Side-chain preferences of a minibinder against a putative zinc protease domain

The chemical problem at this site was to cover several kinds of surface at once: an arginine-rich loop, a strand carrying a bulky tryptophan, and glycine-containing loops that offer little besides backbone. The target was a putative ATP-dependent zinc protease domain-containing protein from Alphaproteobacteria, and the binder was a helical minibinder of 74 residues.

Target sequence: MKACLIIGWREWVALPDLGIGAIKAKIDTGAATSALHAYKIRIEENPEGTVAHFCVHPRIRRRRPEILCSAPVHDIRTVRSSNGQSEQRIVVKTGLTLGPYTRPILLTLTNRDEMTFRMLIGREALRDRYVVNSAHSYSLNHEDLDNG

Starting binder: QPPLSEEELIVEEFKEFAKYFVRLGRYDSILDYLAAWSSEKELKKLIEVFFEKYGKKMVYERDENGKFRVRLVQ

Here is the predicted structure of the unmutated complex.
Amino acid sequence: MKACLIIGWREWVALPDLGIGAIKAKIDTGAATSALHAYKIRIEENPEGTVAHFCVHPRIRRRRPEILCSAPVHDIRTVRSSNGQSEQRIVVKTGLTLGPYTRPILLTLTNRDEMTFRMLIGREALRDRYVVNSAHSYSLNHEDLDNG
Amino acid sequence: QPPLSEEELIVEEFKEFAKYFVRLGRYDSILDYLAAWSSEKELKKLIEVFFEKYGKKMVYERDENGKFRVRLVQ
Repeated sequence: MKACLIIGWREWVALPDLGIGAIKAKIDTGAATSALHAYKIRIEENPEGTVAHFCVHPRIRRRRPEILCSAPVHDIRTVRSSNGQSEQRIVVKTGLTLGPYTRPILLTLTNRDEMTFRMLIGREALRDRYVVNSAHSYSLNHEDLDNG
Repeated sequence: QPPLSEEELIVEEFKEFAKYFVRLGRYDSILDYLAAWSSEKELKKLIEVFFEKYGKKMVYERDENGKFRVRLVQ
């Protein structure tokens, strides 16, 4: 039986297939699928598949760096906000580095900004590998928080 | 305490996440972060900060498209 890695409610992560070496993420157990704030989102349809092109500012409220990204489109989903409005969002497949693991995830691209975080990590990305300790932040930056 | 300048914020954020990825042995994430910068001044500063704290030297060059490539020399 694999031991789960204990992580804080927010962590530094990487999205290596997108060229994002570090981005702060909030763990959002209320969401099934992870989300990334992106802008200038466009779709390129090719015979071998559909690709999304988009820009990311990994630092909240900062314009630098700006990272030009692309990723294969997995699907387009309807997402419902808390006020009941629906919108369609593009879902891409990309790698997530969280702690020692890099794993493929599905990642919804959204123009809606969560004021303190560019990225939210949903339950799908956490399955079978992570447990969230809501009392901690950036758990691997704390030398006393070895939960082996 | 006064608010941090933009340069101070960049350096403090880098120190914060660099500690995280150095502990994991994930230098690839640090190199990707550095390669994303368009300002050579800021890139040089971050490389200096990393060397000062970890003793690991990084070198960089621009590719044909003007994007930085960063690597460890140690």

All structures, and all judgments of whether binding rose, fell or held, were computed rather than measured. Each trial made one mutation in the reference, meaning the best design up to that point.

Trial 1 changed E to R at position 13, in the binder's first helix, where the glutamate formed a salt bridge with target R59. What this did to predicted binding was weaken it severely. The variant could not be placed on the target with confidence. Reversing the charge probably turned an attraction to R59 into a repulsion.

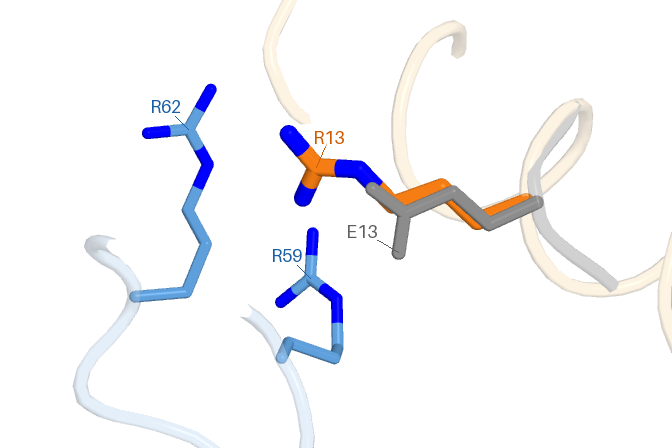
E to R at position 13, overlaid on the reference pose, with the old side chain gray, the new one orange and target R59 and R62 blue. Here and below, any dashes link polar atoms that lie close in one sampled model; a bond that most other predictions lack is treated as absent in the text.

Trial 2 changed E to Q at position 13, giving target R59 a neutral neighbor in place of its salt-bridge partner. Predicted affinity was greatly reduced, and again no reliable complex emerged. Glutamine keeps roughly the shape of glutamate, so the two trials together suggested that the negative charge itself was needed.

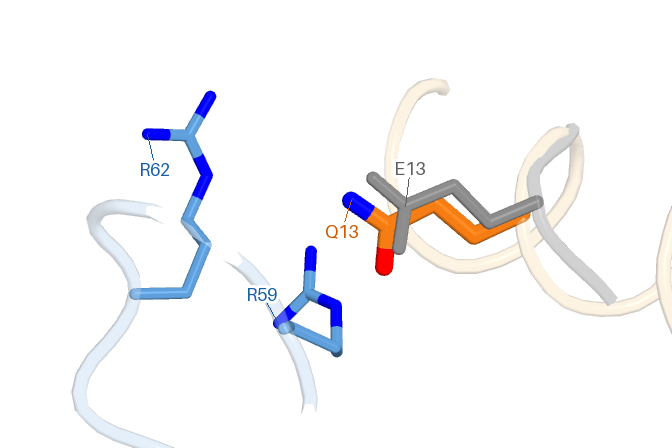
E to Q at position 13, overlaid on the reference pose beside target R59 and R62.

Trial 3 changed S to A at position 29, in the second helix, where the serine rested against target G21. In the model, the variant seemed to bind far less strongly than the reference. Its placement was uncertain. Alanine lacks only the hydroxyl, which pointed to a role for that group, although the contacts did not reveal one.

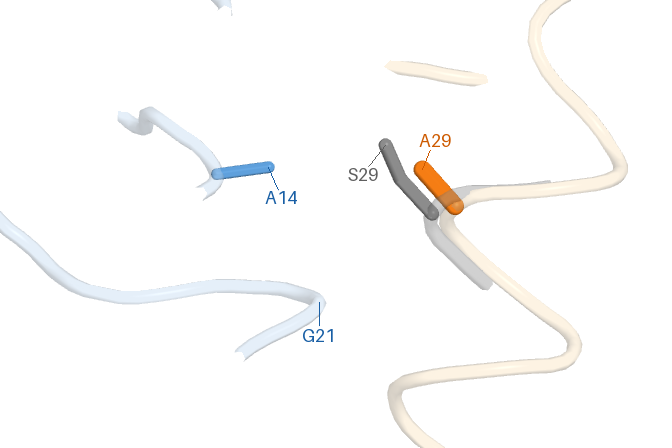
S to A at position 29, overlaid on the reference pose beside target A14 and G21.

Trial 4 changed D to Q at position 32, also in the second helix, where the aspartate only grazed target P16, G19 and G21. The prediction was favorable, and this variant became the reference. The glutamine settled against those same residues and hydrogen-bonded to the backbone of P16. It likely benefited from longer reach and from an amide that can donate a hydrogen bond to a carbonyl, which a charged aspartate cannot.

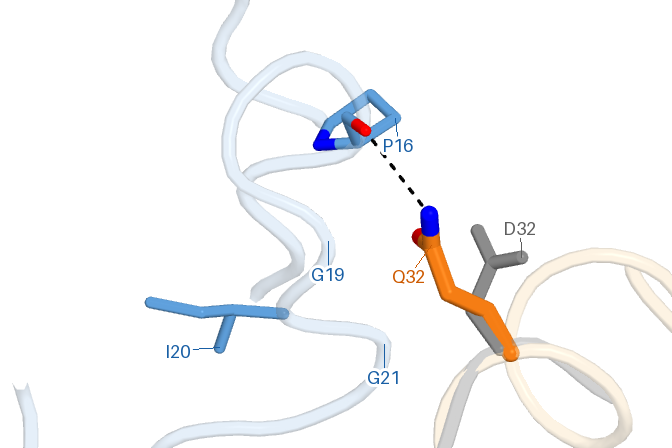
D to Q at position 32, with target P16, G19, I20 and G21.

Trial 5 changed A to R at position 36, where the second helix met target P65 and I67. The computed verdict was strongly detrimental. The arginine touched target G19 and I67 and hydrogen-bonded to the G19 backbone, and some packing was gained elsewhere, but binder W37 came away from target R64 and P65. The long side chain may have displaced its neighbor at a cost the new contacts could not repay.

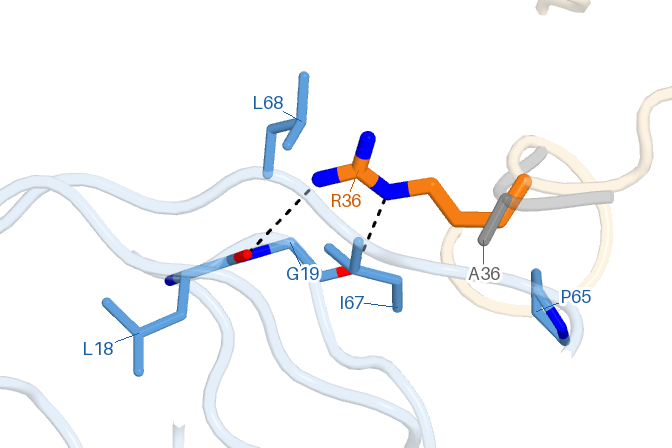
A to R at position 36, with target L18, G19, P65, I67 and L68.

Trial 6 changed Y to N at position 33, a second-helix tyrosine lying over target G21 and A22. With this mutation applied, binding was predicted to drop steeply. No dependable binding mode was found. A broad ring can cover such small residues, and asparagine was presumably too short and polar to do so.

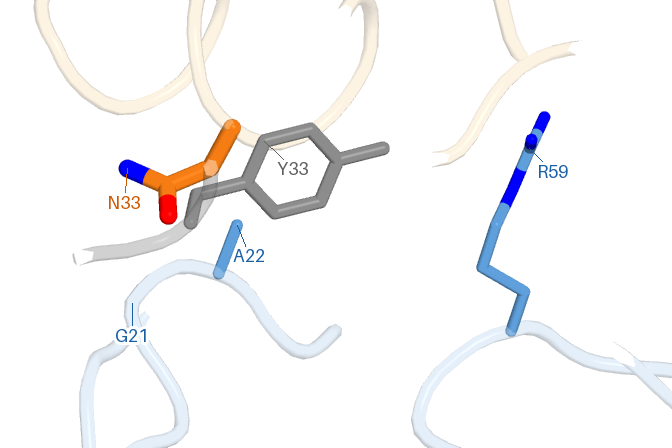
Y to N at position 33, with target G21, A22 and R59.

Trial 7 changed W to D at position 37, in the loop after the second helix, where the tryptophan leaned on target R59, R64 and P65. The effect on modelled binding was to weaken it greatly. The aspartate kept only P65, and binder E6 lost its salt bridge to target R59. Gains elsewhere, including a bridge from binder E42 to target R62, did not compensate. Even among arginines, a large aromatic face was apparently worth more here than an opposite charge.

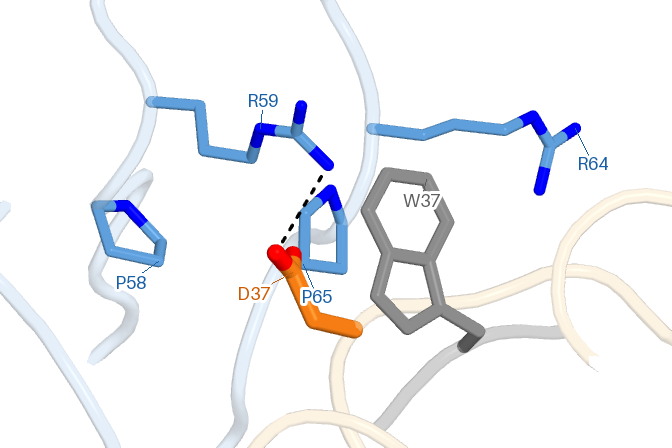
W to D at position 37, with target P58, R59, R64 and P65.

Trial 8 changed L to K at position 24, late in the first helix, where the leucine sat against target G99. Expected affinity was sharply reduced, and the model gave no trustworthy complex. A charged amine is costly to pull out of water, which probably made lysine a poor substitute for nonpolar packing.

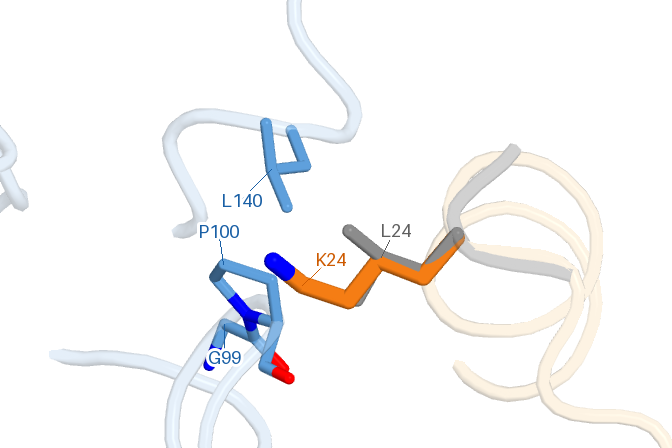
L to K at position 24, overlaid on the reference pose beside target G99, P100 and L140.

Trial 9 changed S to V at position 29, the serine next to target G21. This variant appeared, by computation, to bind much more weakly than the reference. It could not be positioned reliably. Valine is bulkier and less suited to a helix, but alanine had fared badly too, so loss of the hydroxyl was the simplest shared explanation.

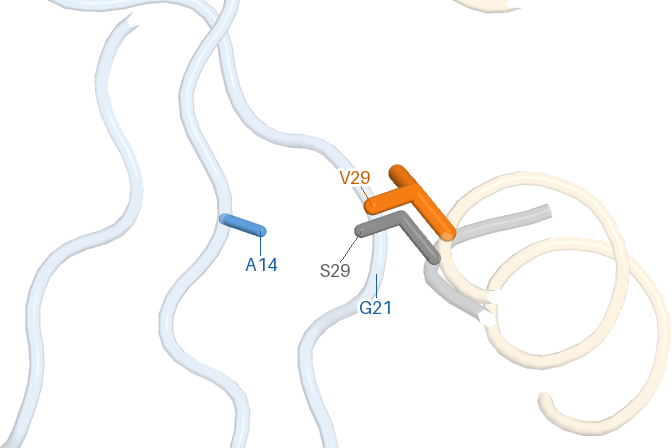
S to V at position 29, with target A14 and G21.

Trial 10 changed Q to A at position 32, where the glutamine hydrogen-bonded to target P16 and lay along G19 and G21. The prediction was unfavorable, though less so than the earlier losses. Alanine merely brushed G19 and G21, while binder Y20 gained contacts with target E11 and Y138. This supported the idea that position 32 needed both reach and a hydrogen-bond donor.

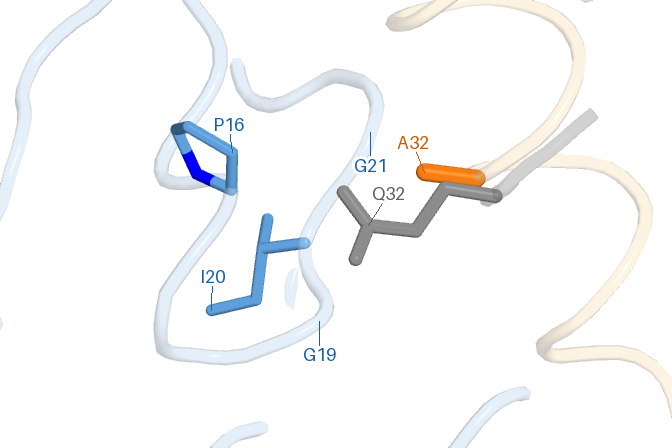
Q to A at position 32, with target P16, G19, I20 and G21.

Trial 11 changed K to Q at position 19, a first-helix residue with no consistent target contact. The computed verdict was inconsequential, and the reference kept its lysine. The glutamine only skimmed target N141, and binder F21 picked up target A22. The position was probably too peripheral for this swap to matter.

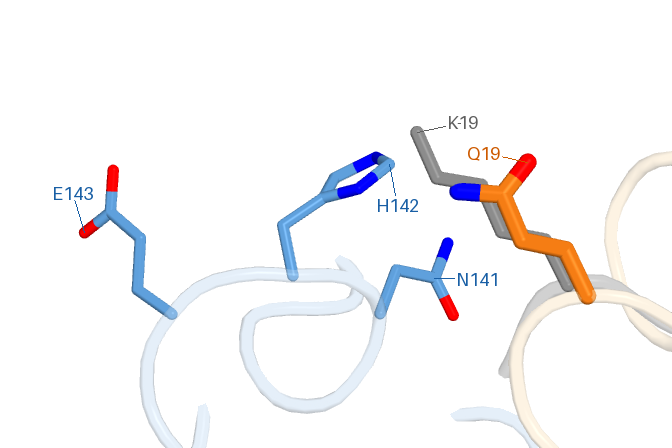
K to Q at position 19, with target N141, H142 and E143.

Trial 12 changed F to V at position 21, where the first helix pressed a phenyl ring against target V13. With valine there, binding was expected to go down a long way. No convincing bound arrangement remained, perhaps because the shorter side chain left a gap against the target's strand.

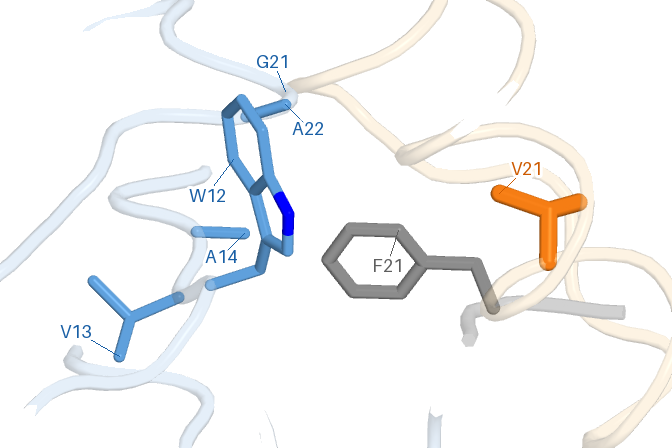
F to V at position 21, overlaid on the reference pose beside target W12, V13, A14, G21 and A22.

Trial 13 changed R to T at position 26, in the loop between the first two helices, where the arginine lay against target T97. What the mutation did was weaken predicted binding drastically. The binder's placement became unreliable. Threonine plausibly lacked the length to reach the target from this loop.

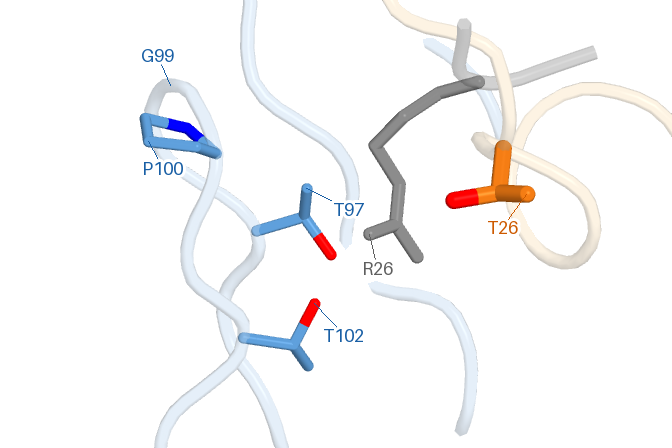
R to T at position 26, overlaid on the reference pose beside target T97, G99, P100 and T102.

Trial 14 changed L to E at position 9, a first-helix leucine in glancing contact with target R59 and R62. Predicted affinity improved, and the mutation joined Q32 in the reference. The glutamate formed a salt bridge with target R62, while binder E6 gave up its bridge to R62 and gained one to target R64. Binder Y20 lost its packing against target W12, but better charge matching with the basic loop seems to have outweighed that.

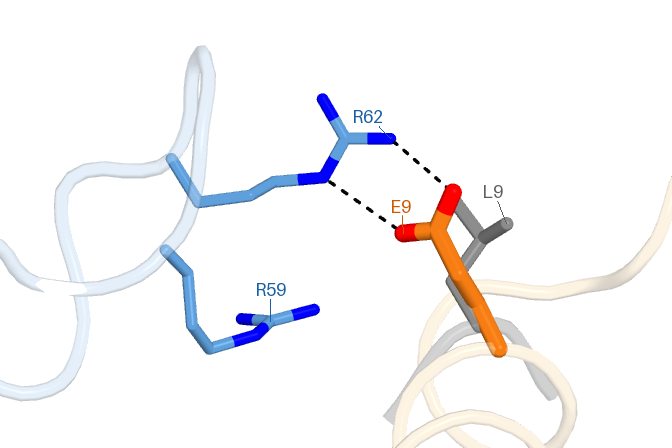
L to E at position 9, with target R59 and R62.

Trial 15 changed I to Y at position 10, where the first-helix isoleucine rested on target R59. The modelled variant seemed to bind less strongly than the reference. The tyrosine hardly touched R59, and binder W37 lost target R64, although binder Y20 gained contacts with target E11 and W12. The larger ring may have fitted poorly beside the arginine loop.

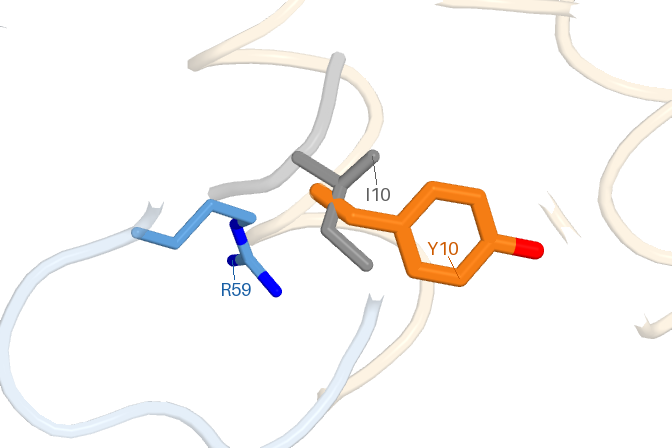
I to Y at position 10, with target R59.

Trial 16 changed F to V at position 17, where a first-helix phenylalanine contacted target W12 and A22. The prediction was favorable, and the valine was carried into the reference. It kept both contacts, while binder E16 gained a hydrogen bond to target W12 and binder Y20 gained hydrogen bonds to target E11 and the W12 backbone. Binder I10 lost its packing with target R59. The smaller side chain may have let its neighbors settle more closely onto the strand.

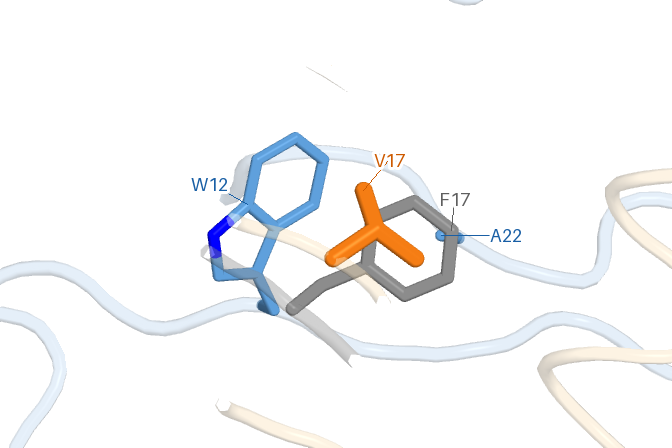
F to V at position 17, with target W12 and A22.

Trial 17 changed E to K at position 16, where the first-helix glutamate both packed against and hydrogen-bonded to target W12. The computed verdict was heavily detrimental. The lysine made no lasting contact with the target. It cannot accept a hydrogen bond from the indole, and repulsion from target K24 may have added to the loss.

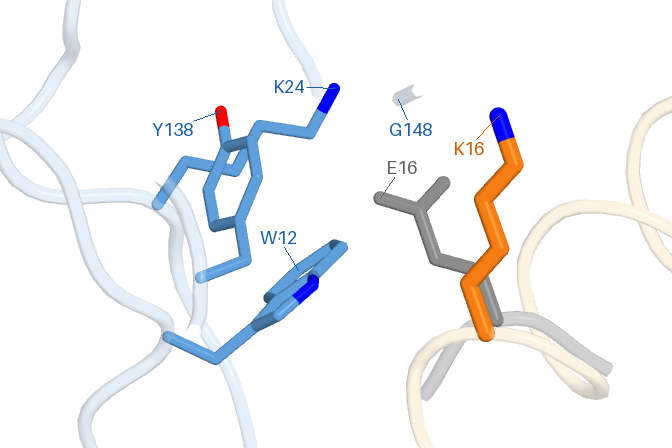
E to K at position 16, with target W12, K24, Y138 and G148.

The best design of the series was the trial 16 variant, combining D to Q at position 32, L to E at position 9 and F to V at position 17. It ranked far above the start in predicted binding, and its interface was modelled with confidence.

Final binder: QPPLSEEEEIVEEFKEVAKYFVRLGRYDSILQYLAAWSSEKELKKLIEVFFEKYGKKMVYERDENGKFRVRLVQ

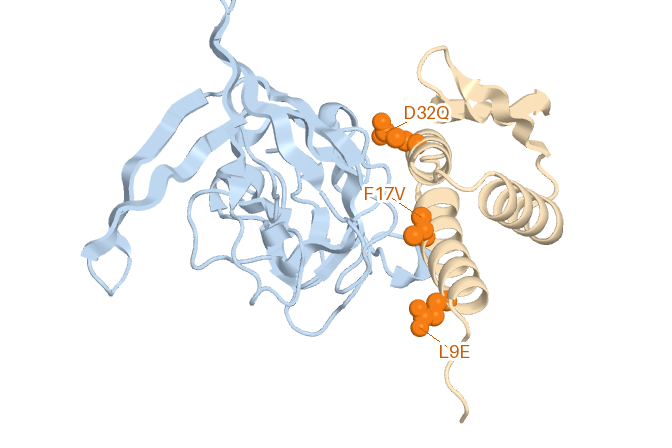
The whole final complex, with the target pale blue, the binder pale orange and the side chains that differ from the start as orange spheres.

Taken together, the predictions favored acids facing the target's arginine loop: binder E13 with target R59, E9 with R62, and E6 and E42 with R64. That loop also called for packing, from a large aromatic at binder position 37 and a small residue at 36. Around target W12, they favored a hydrogen-bond acceptor at binder position 16, a compact nonpolar residue at 17 and a full ring at 21, with the unmutated Y20 adding packing and hydrogen bonds. Near target G21, the preferred binder residues were serine at 29, a long amide at 32 and an aromatic at 33. Near target G99, they were a nonpolar residue at 24 and the long arginine at 26.

The changes to avoid in the binder, by these predictions, were removing the charge at 13, placing a positive charge at 16, 24 or 36, enlarging 10, dropping the hydroxyl at 29, and shortening 21, 26, 32, 33 or 37.